The target is a DUF7344 domain-containing protein from Haladaptatus.

Target sequence: MFEILAEPRRRFVLSHLHERSKPIAIADLIREISADQHELAKNEVPEGMLKQETITFHHCHLPKLEGANLVTINADRNTVMATETLQSIEQFLAIAAEIEQ

Starting antibody Fv, numbered sequentially along each chain: VH: EVQLQESGPSLVKPSQTLSLTCSVTGDPKSILYLSWIRKFPGNKLEYMGYIDSQGNTIYHPSLKSRISITRDTSKNQYYLQLNSVTTEDTATYYCASEDDDVWGAGTTVTVSS VL: DIVLTQSPATLSVTPGDSVSLSCRASQSVSSSLHWYQQKSHESPRLLIKYADTRLSGIPSRFSGSGSGTDFTLSINSVETEDFGMYFCQQDRRKQDTFGGGTKLEIK

Predicted complex (target, then binder):
């Protein structure tokens, strides 16, 4: 768990997928994450950077998230969505923050 | 390539159940989830709910007690049932496959005695 | 529920004018904001997904921008075929919601 969350790109994935009930295209998600991570507008993400991020996501980040049962990948549609595990984790953290006060 | 068409009654009496069918032609296996949306007089849209390829459903909370979305994969049809209708359920009803960006033509239902 | 407030309610313009339509969310939807066009007696048509990504086949005069709570659909040099209703939609949360719409009409 903490190794999964140590990487900012994986935290951005979890944040983008939190509370979505529908799949998102992997290419759209990668562009969103790349823009957020580098504090750029989506149309300002250099294509070379996007190509490099795409390789890293397909070979590292998405497999790790899938292996931890945080996302489900549909290879035929090139889509990804959150699992119930991911949704429960984010809801628990939000509830815990409110109770602490 | 995927095409959707709504069908059902154009007039339903208050307190009855509204039943609509969405028929799918083209490549029905391409549908990951099928949604129902309605447009009220005055051009307000409401997302009613959906059914996914596994048969799981998500419904708008205000409709949850009286809505049912089902499917028949052998007929390539999806169904909407809305129980205990009132005149406020008068709307144009659409089925849509958002993954394919495809909408049916819509069917107008009037709830009136 | 996330409320989407569209403004103005009506835009009256002459073909060739450039316009901007606003959609404001009651809480952040990040970039999960989509724009639809609906002409009279037609089904809604998706124009822009994820705030700024134009769908294939949509003319380049349509563009979207924004993130968080403030979003804009821009139409550069309106054509006669563009008149109709425009809706924003969010799907950041389970309960998808639509804005109240903006009517684009000929002056």
């Amino acid at each position: 768990m903490f190794e999964i969350l140590a990487e900012p790109r994986r935290r951005f994935v979890l944040s983008h997928l939190h509370e979505r009930s529908k799949p998102i295209a992997i290419a759209d998600l990668i562009r969103e994450i790349s823009a957020d991570q580098h504090e750029l507008a989506k149309n300002e993400v250099p294509e070379g950077m996007l190509k490099q991020e795409t390789i890293t996501f397909h070979h590292c980040h998405l497999p790790k998230l899938e292996g931890a049962n945080l996302v489900t990948i549909n290879a035929d549609r090139n889509t990804v969505m959150a699992t119930e595990t991911l949704q429960s984790i984010e809801q628990f953290l939000a509830i815990a923050a409110e109770i602490e006060q | 390539e995927v095409q959707l068409q709504e069908s059902g009654p154009s007039l339903v009496k208050p307190s009855q159940t509204l039943s609509l069918t969405c028929s799918v032609t083209g490549d029905p296996k391409s549908i990951l989830y099928l949604s129902w949306i309605r447009k009220f007089p005055g051009n307000k849209l409401e997302y009613m709910g959906y059914i996914d390829s596994q048969g799981n459903t998500i419904y708008h909370p205000s409709l949850k007690s009286r809505i049912s979305i089902t499917r028949d994969t052998s007929k390539n049809q999806y169904y909407l049932q809305l129980n205990s209708v009132t005149t406020e359920d008068t709307a144009t009803y659409y089925c849509a496959s958002e993954d394919d960006d495809v909408w049916g033509a819509g069917t107008t239902v009037t709830v009136s005695s | 529920d996330i409320v989407l407030t569209q403004s103005p309610a009506t835009l009256s313009v002459t073909p060739g004018d450039s316009v901007s339509l606003s959609c404001r969310a009651s809480q952040s939807v990040s970039s999960s904001l989509h724009w639809y066009q609906q002409k009279s007696h037609e089904s809604p048509r998706l124009l822009i997904k994820y705030a700024d990504t134009r769908l294939s086949g949509i003319p380049s005069r349509f563009s979207g921008s924004g993130s968080g709570t403030d979003f804009t659909l821009s139409i550069n040099s309106v054509e006669t075929e563009d008149f109709g209703m425009y809706f924003c939609q969010q799907d950041r949360r389970k309960q998808d919601t639509f804005g109240g719409g903006t009517k684009l009409e000929i002056k």

Nothing here was measured at the bench, and all structures and changes in binding are computed predictions.

## Candidate 1

With light-chain D96Q, predicted binding is reduced. In the starting design, this CDR-L3 aspartate forms a salt bridge with target Lys22. Glutamine cannot supply the charge, and the complex can no longer be placed reliably, which suggests that the ion pair helps anchor it. The starting design remains the incumbent, the best design so far.

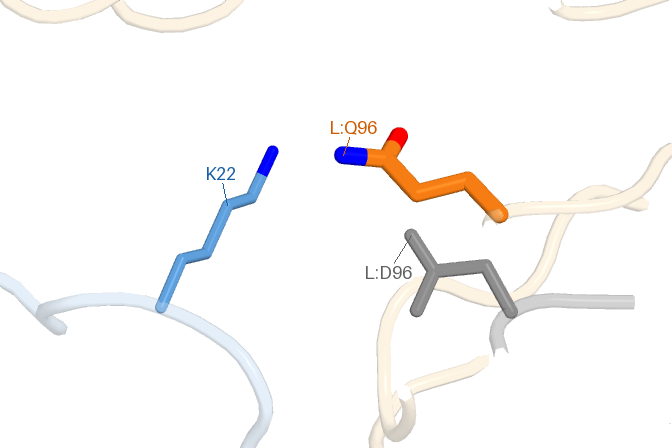
Light-chain D96Q beside target Lys22, with the old side chain in gray, the new one in orange and target residues in blue. Each close-up shows one of several predicted models, with close polar atoms joined by dashes; only those that persist from model to model count as bonds in the text.

## Candidate 2

Heavy-chain Y33P with light-chain R93Q is predicted to bind more weakly. The CDR-H1 tyrosine packs against target Lys22 and Pro23, while the CDR-L3 arginine forms a salt bridge with target Glu19. The pair removes both an aromatic surface and a complementary charge, and the binding mode becomes uncertain. Either loss could be responsible, and neither substitution is kept.

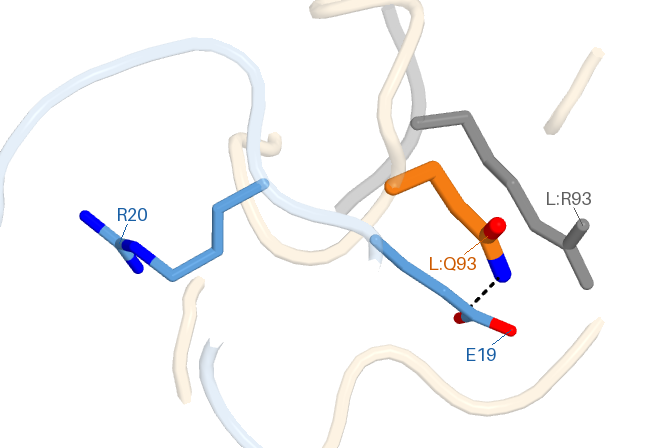
Light-chain R93Q with target Glu19 and Arg20.

## Candidate 3

Combining heavy-chain Y33D and light-chain R92G leaves predicted binding essentially unchanged. The aspartate only grazes target Pro23 and Thr79, and the glycine gives up the arginine's hydrogen bonds to the backbone of target Ser15 and His18. New contacts in CDR-H2, including a hydrogen bond from heavy-chain Ser53 to target Asn74, may offset these losses. The incumbent stands.

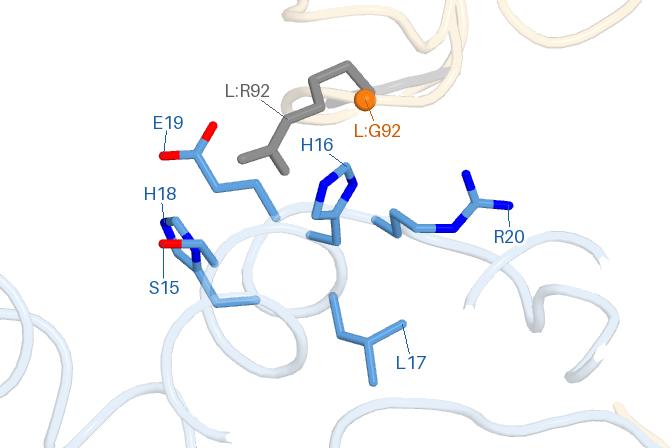
Light-chain R92G alongside target Ser15 through Arg20.

## Candidate 4

Heavy-chain S53D and D99V together improve predicted binding. In CDR-H2, Asp53 hydrogen-bonds to target Asn74, where the serine had no stable contact. In CDR-H3, Val99 trades a salt bridge with target Arg77 for slight contact with target Pro23, Arg77 and Thr79. That bridge may be dispensable because heavy-chain Asp100 also pairs with the arginine. The two effects cannot be separated, and both substitutions enter the incumbent.

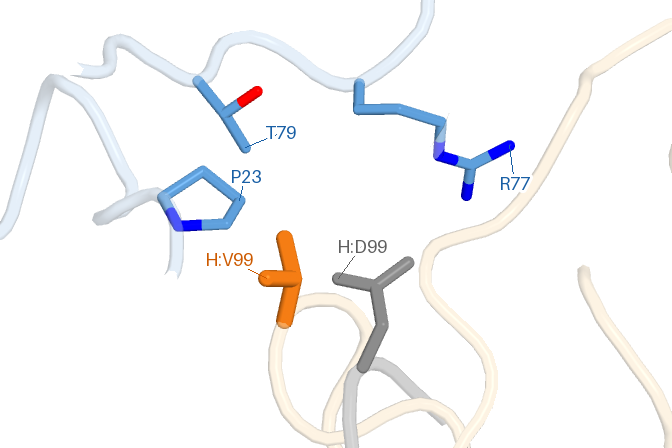
Heavy-chain D99V near target Pro23, Arg77 and Thr79.

## Candidate 5

The candidate carrying heavy-chain Y33W and light-chain S32D is predicted to bind more tightly. The incumbent's tyrosine packs only on target Pro23, whereas the larger indole also reaches target Lys22 and Met81. In CDR-L1, Asp32 turns a hydrogen bond with target Arg20 into a salt bridge, although it lies near the like-charged target Glu32 and light-chain Asp91 loses its own bridge to that arginine. Broader packing, the new ion pair or both could account for the gain. Both substitutions are carried forward.

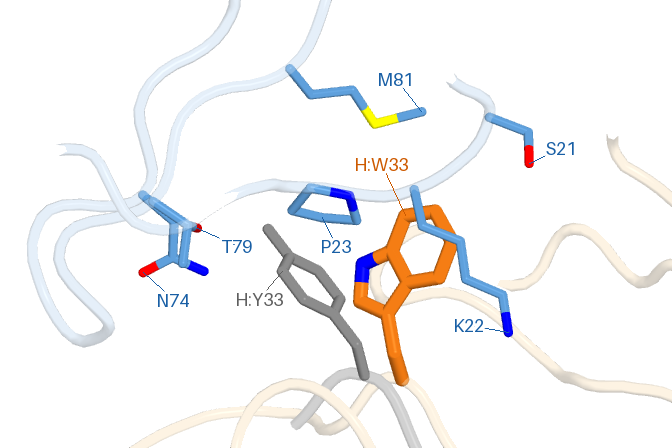
Heavy-chain Y33W among target Ser21, Lys22, Pro23, Asn74, Thr79 and Met81.

## Candidate 6

Predicted binding is reduced by heavy-chain L32V combined with light-chain Y50N and R92G. In CDR-L2, Asn50 retains a backbone hydrogen bond with target Lys42 but loses the tyrosine's packing on target Ile24 and Asp28. Light-chain Gly92 drops the hydrogen bond to target His18, heavy-chain Val32 packs on target Arg77, and the binder shifts on the target. Since R92G was tolerated in candidate 3, the missing aromatic ring is a plausible cause, though it is not isolated. The incumbent is retained.

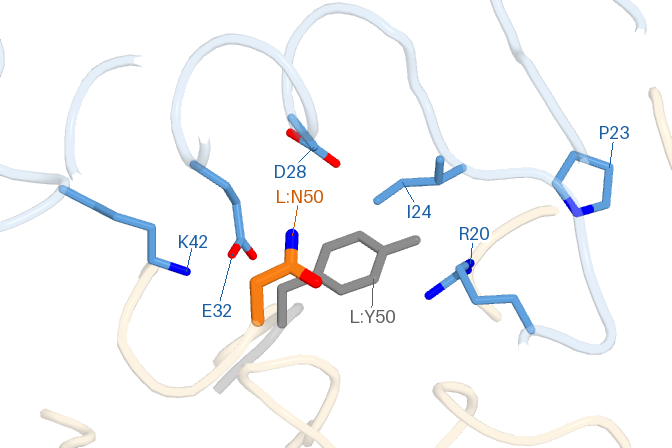
Light-chain Y50N with target Arg20, Pro23, Ile24, Asp28, Glu32 and Lys42.

## Candidate 7

Heavy-chain I31N improves predicted binding. Both the old and the new CDR-H1 side chain merely brush target Arg77, so direct contact does not explain the result. Nearby, heavy-chain Pro28 gains a backbone hydrogen bond with that arginine, which suggests that the polar residue lets the loop settle differently. This candidate becomes the incumbent.

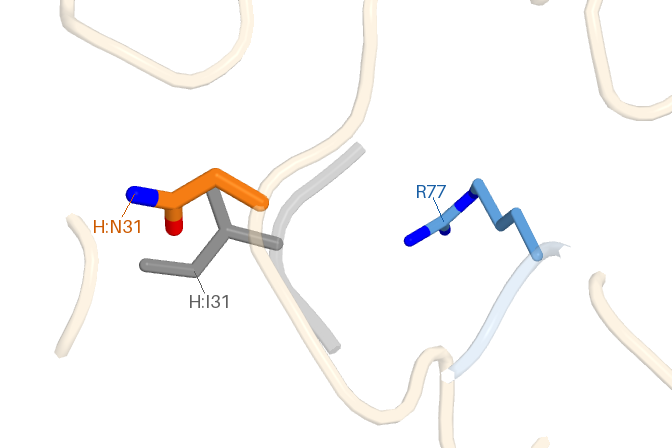
Heavy-chain I31N next to target Arg77.

## Candidate 8

Heavy-chain K29I makes no appreciable difference to predicted binding. The lysine packs on target Asp76, while the isoleucine has no lasting contact. Target Arg77 exchanges hydrogen bonds with heavy-chain Pro28 and Ser30 for a salt bridge with heavy-chain Asp27, so CDR-H1 seems to have comparable ways of engaging it. The substitution is not adopted.

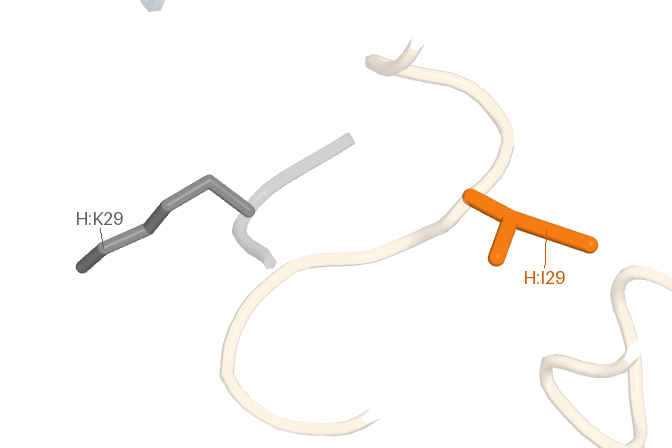
Heavy-chain K29I, with the old binder overlaid on the new pose and no target residue close enough to be drawn.

## Candidate 9

With heavy-chain S30M and W33R, the design is predicted to bind much more weakly. Met30 packs on target Asp76 and Arg77, and a backbone hydrogen bond to the arginine replaces the serine's hydrogen bond. Arg33 still lies against target Lys22 and Pro23 and bonds to the backbone of target Ser21, but it loses the contact with target Met81. A positive charge beside the target lysine may be costly, although the methionine could also contribute. Both substitutions are discarded.

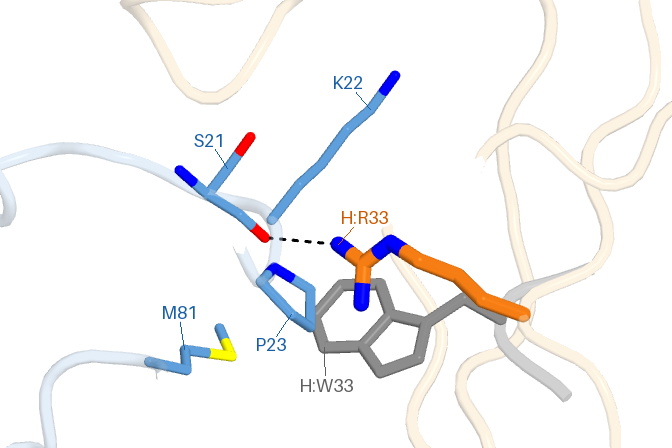
Heavy-chain W33R with target Ser21, Lys22, Pro23 and Met81.

## Candidate 10

Predicted binding is improved by light-chain T53V. The CDR-L2 threonine makes only marginal contact with target Lys42, whereas valine packs on both target Arg31 and Lys42. Replacing a hydroxyl with a methyl group hardly alters size, so the gain probably reflects a better match to the aliphatic stems of these long, charged side chains. Valine joins the incumbent.

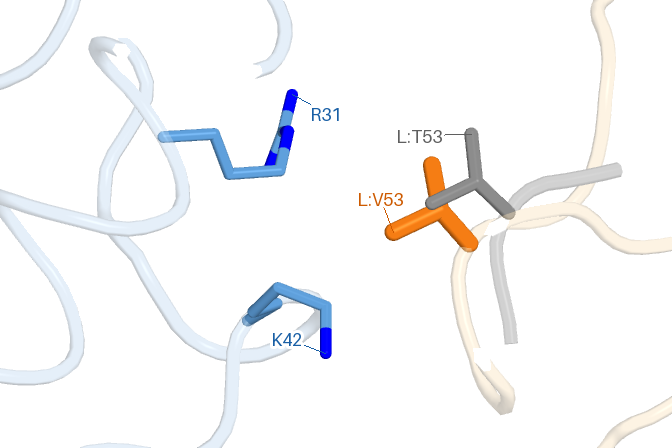
Light-chain T53V beside target Arg31 and Lys42.

## Candidate 11

Heavy-chain P28S and W33Y, together with light-chain V53T, reduce predicted binding. Heavy-chain Ser28 lacks the proline's backbone hydrogen bond with target Arg77, and Tyr33 packs only on target Pro23, giving up Ser21, Lys22 and Met81. Light-chain Thr53 loses the packing on target Arg31 and Lys42. That reversal undoes the preceding gain and may be enough to explain the decline. The incumbent stays.

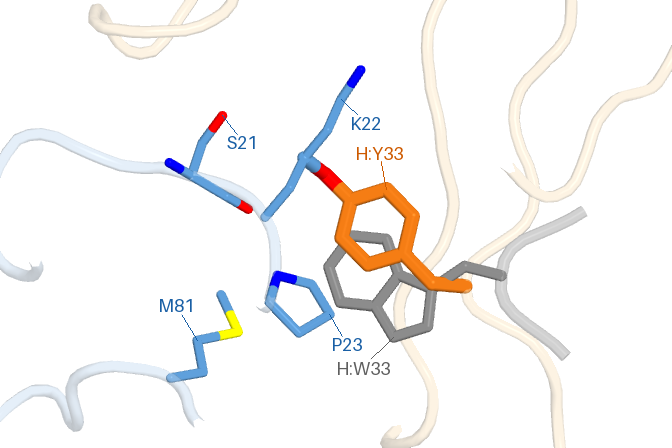
Heavy-chain W33Y near target Ser21, Lys22, Pro23 and Met81.

## Candidate 12

Predicted binding is about the same with heavy-chain K29Y. The tyrosine packs on target Arg77 as well as Asp76. Target Arg77 also gains contacts with heavy-chain Asp27, Asn31 and Leu32, but loses its hydrogen bonds with Pro28 and Ser30 of the same chain. As in candidate 8, the loop appears to swap contacts without net benefit, and the lysine is kept.

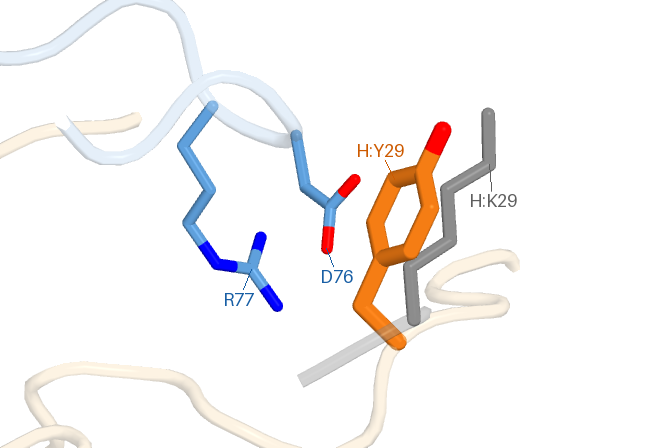
Heavy-chain K29Y with target Asp76 and Arg77.

## Candidate 13

A candidate combining heavy-chain P28S, Q54E and D101F is predicted to bind more tightly. Ser28 gives up the backbone hydrogen bond with target Arg77, and positions 54 and 101 have no persistent target contact before or after. Elsewhere, heavy-chain Ser30 loses its hydrogen bonds with that arginine, while heavy-chain Ser30, Leu32 and Val99 gain packing on target Asp76, Arg77 and Ala25, respectively. The substituted residues' own contacts do not explain the gain, which may be indirect. All three substitutions pass into the incumbent.

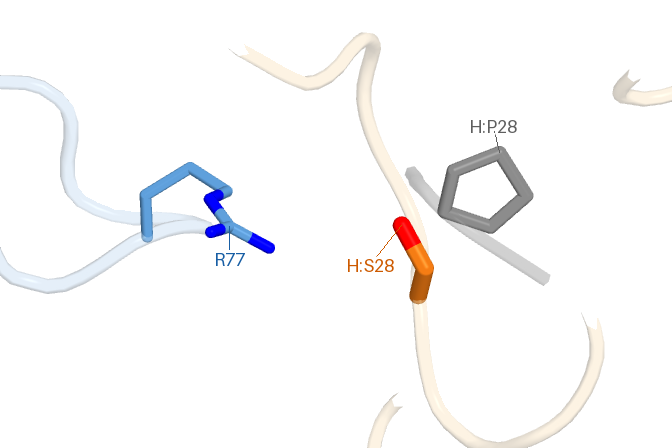
Heavy-chain P28S near target Arg77.

## Candidate 14

Heavy-chain Y50N leaves predicted binding effectively unchanged. The CDR-H2 tyrosine packs on target Lys22, which the shorter asparagine scarcely reaches. The ring seems to add little, perhaps because heavy-chain Trp33 and several polar partners already surround the lysine. The incumbent is not replaced.

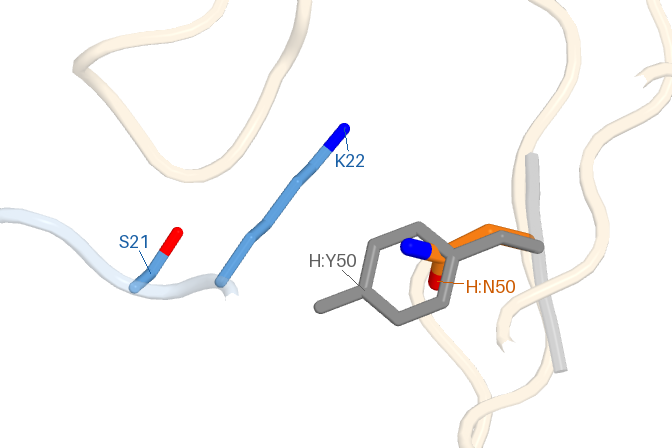
Heavy-chain Y50N beside target Ser21 and Lys22.

## Candidate 15

Heavy-chain N31R paired with light-chain K94P produces no clear change in predicted binding. The arginine loses the asparagine's faint contact with target Arg77. In CDR-L3, the lysine packs on target Ser21 and makes a backbone hydrogen bond with it, and the proline retains only a glancing contact. These interactions appear to be peripheral, and neither substitution is taken up.

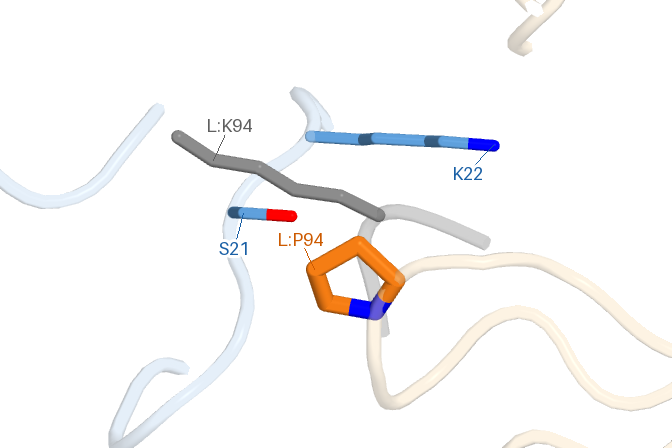
Light-chain K94P with target Ser21 and Lys22.

## Candidate 16

Light-chain K49T and Y50V sharply reduce predicted binding. The framework lysine forms a salt bridge with target Asp28, and the adjacent tyrosine packs on target Ile24 and Asp28. Two short, branched side chains offer neither the charge nor the broad ring, and no reliable binding mode is found. Together with candidate 6, this points to an important patch, although neither position is tested alone. The incumbent holds.

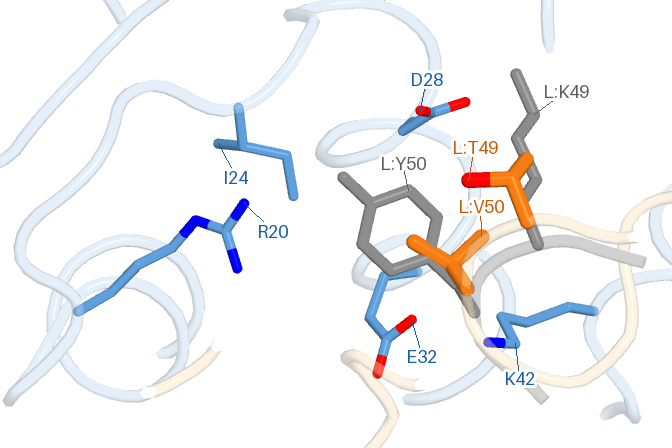
Light-chain K49T and Y50V with target Arg20, Ile24, Asp28, Glu32 and Lys42.

## Candidate 17

With heavy-chain W33Y alone, predicted binding is essentially unchanged. Tyrosine loses the packing on target Lys22 and Met81 but keeps Pro23, packs on target Arg77 and Thr79, and hydrogen-bonds to target Asn74 and Thr79. Either aromatic residue therefore seems adequate here. This hints that the light-chain substitutions mattered more in candidates 5 and 11, although the backgrounds differ. Tryptophan is retained.

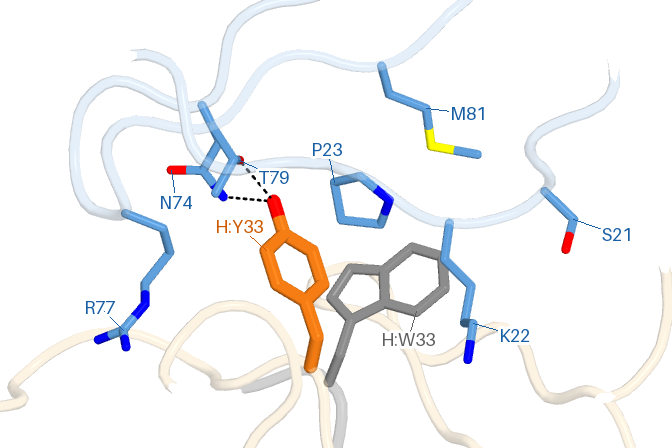
Heavy-chain W33Y among target Ser21, Lys22, Pro23, Asn74, Arg77, Thr79 and Met81.

## Final design

Candidate 13 is the best overall, with a confidently modelled interface and predicted binding far stronger than that of the starting design. It carries heavy-chain P28S, I31N, Y33W, S53D, Q54E, D99V and D101F, and light-chain S32D and T53V.

Final sequence: VH: EVQLQESGPSLVKPSQTLSLTCSVTGDSKSNLWLSWIRKFPGNKLEYMGYIDDEGNTIYHPSLKSRISITRDTSKNQYYLQLNSVTTEDTATYYCASEVDFVWGAGTTVTVSS VL: DIVLTQSPATLSVTPGDSVSLSCRASQSVSSDLHWYQQKSHESPRLLIKYADVRLSGIPSRFSGSGSGTDFTLSINSVETEDFGMYFCQQDRRKQDTFGGGTKLEIK

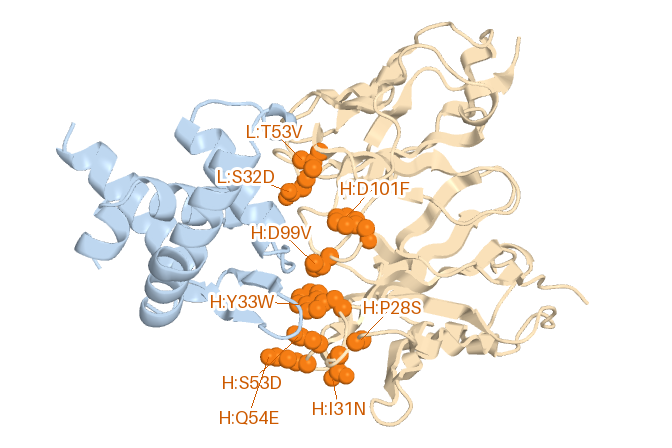
The final complex, with the target in pale blue, the binder in pale orange and side chains that differ from the start as orange spheres.

## What the predictions favor

The predictions favor complementary charges along the target loop from Glu19 to Pro23. Target Lys22 pairs with light-chain Asp96, the best-supported salt bridge, and with heavy-chain Glu98, which is never varied. Light-chain Asp32 and Arg93 meet target Arg20 and Glu19, respectively. Heavy-chain position 33, over target Pro23, accommodates tryptophan or tyrosine.

Around target Ile24, Asp28, Arg31 and Lys42, the favored light-chain arrangement is a positive Lys49, an aromatic Tyr50 and a small hydrophobic Val53, with Asp52 paired to the target lysine. Target Arg77 keeps an acidic partner in heavy-chain Asp100. The neighboring CDR-H1 contacts are more interchangeable, though asparagine is preferred to isoleucine at heavy-chain position 31.

The predictions argue against neutralizing light-chain Asp96, shortening light-chain Lys49 and Tyr50, or returning light-chain Val53 to threonine. Arginine and proline at heavy-chain position 33 are also best avoided, though each is seen only alongside another substitution.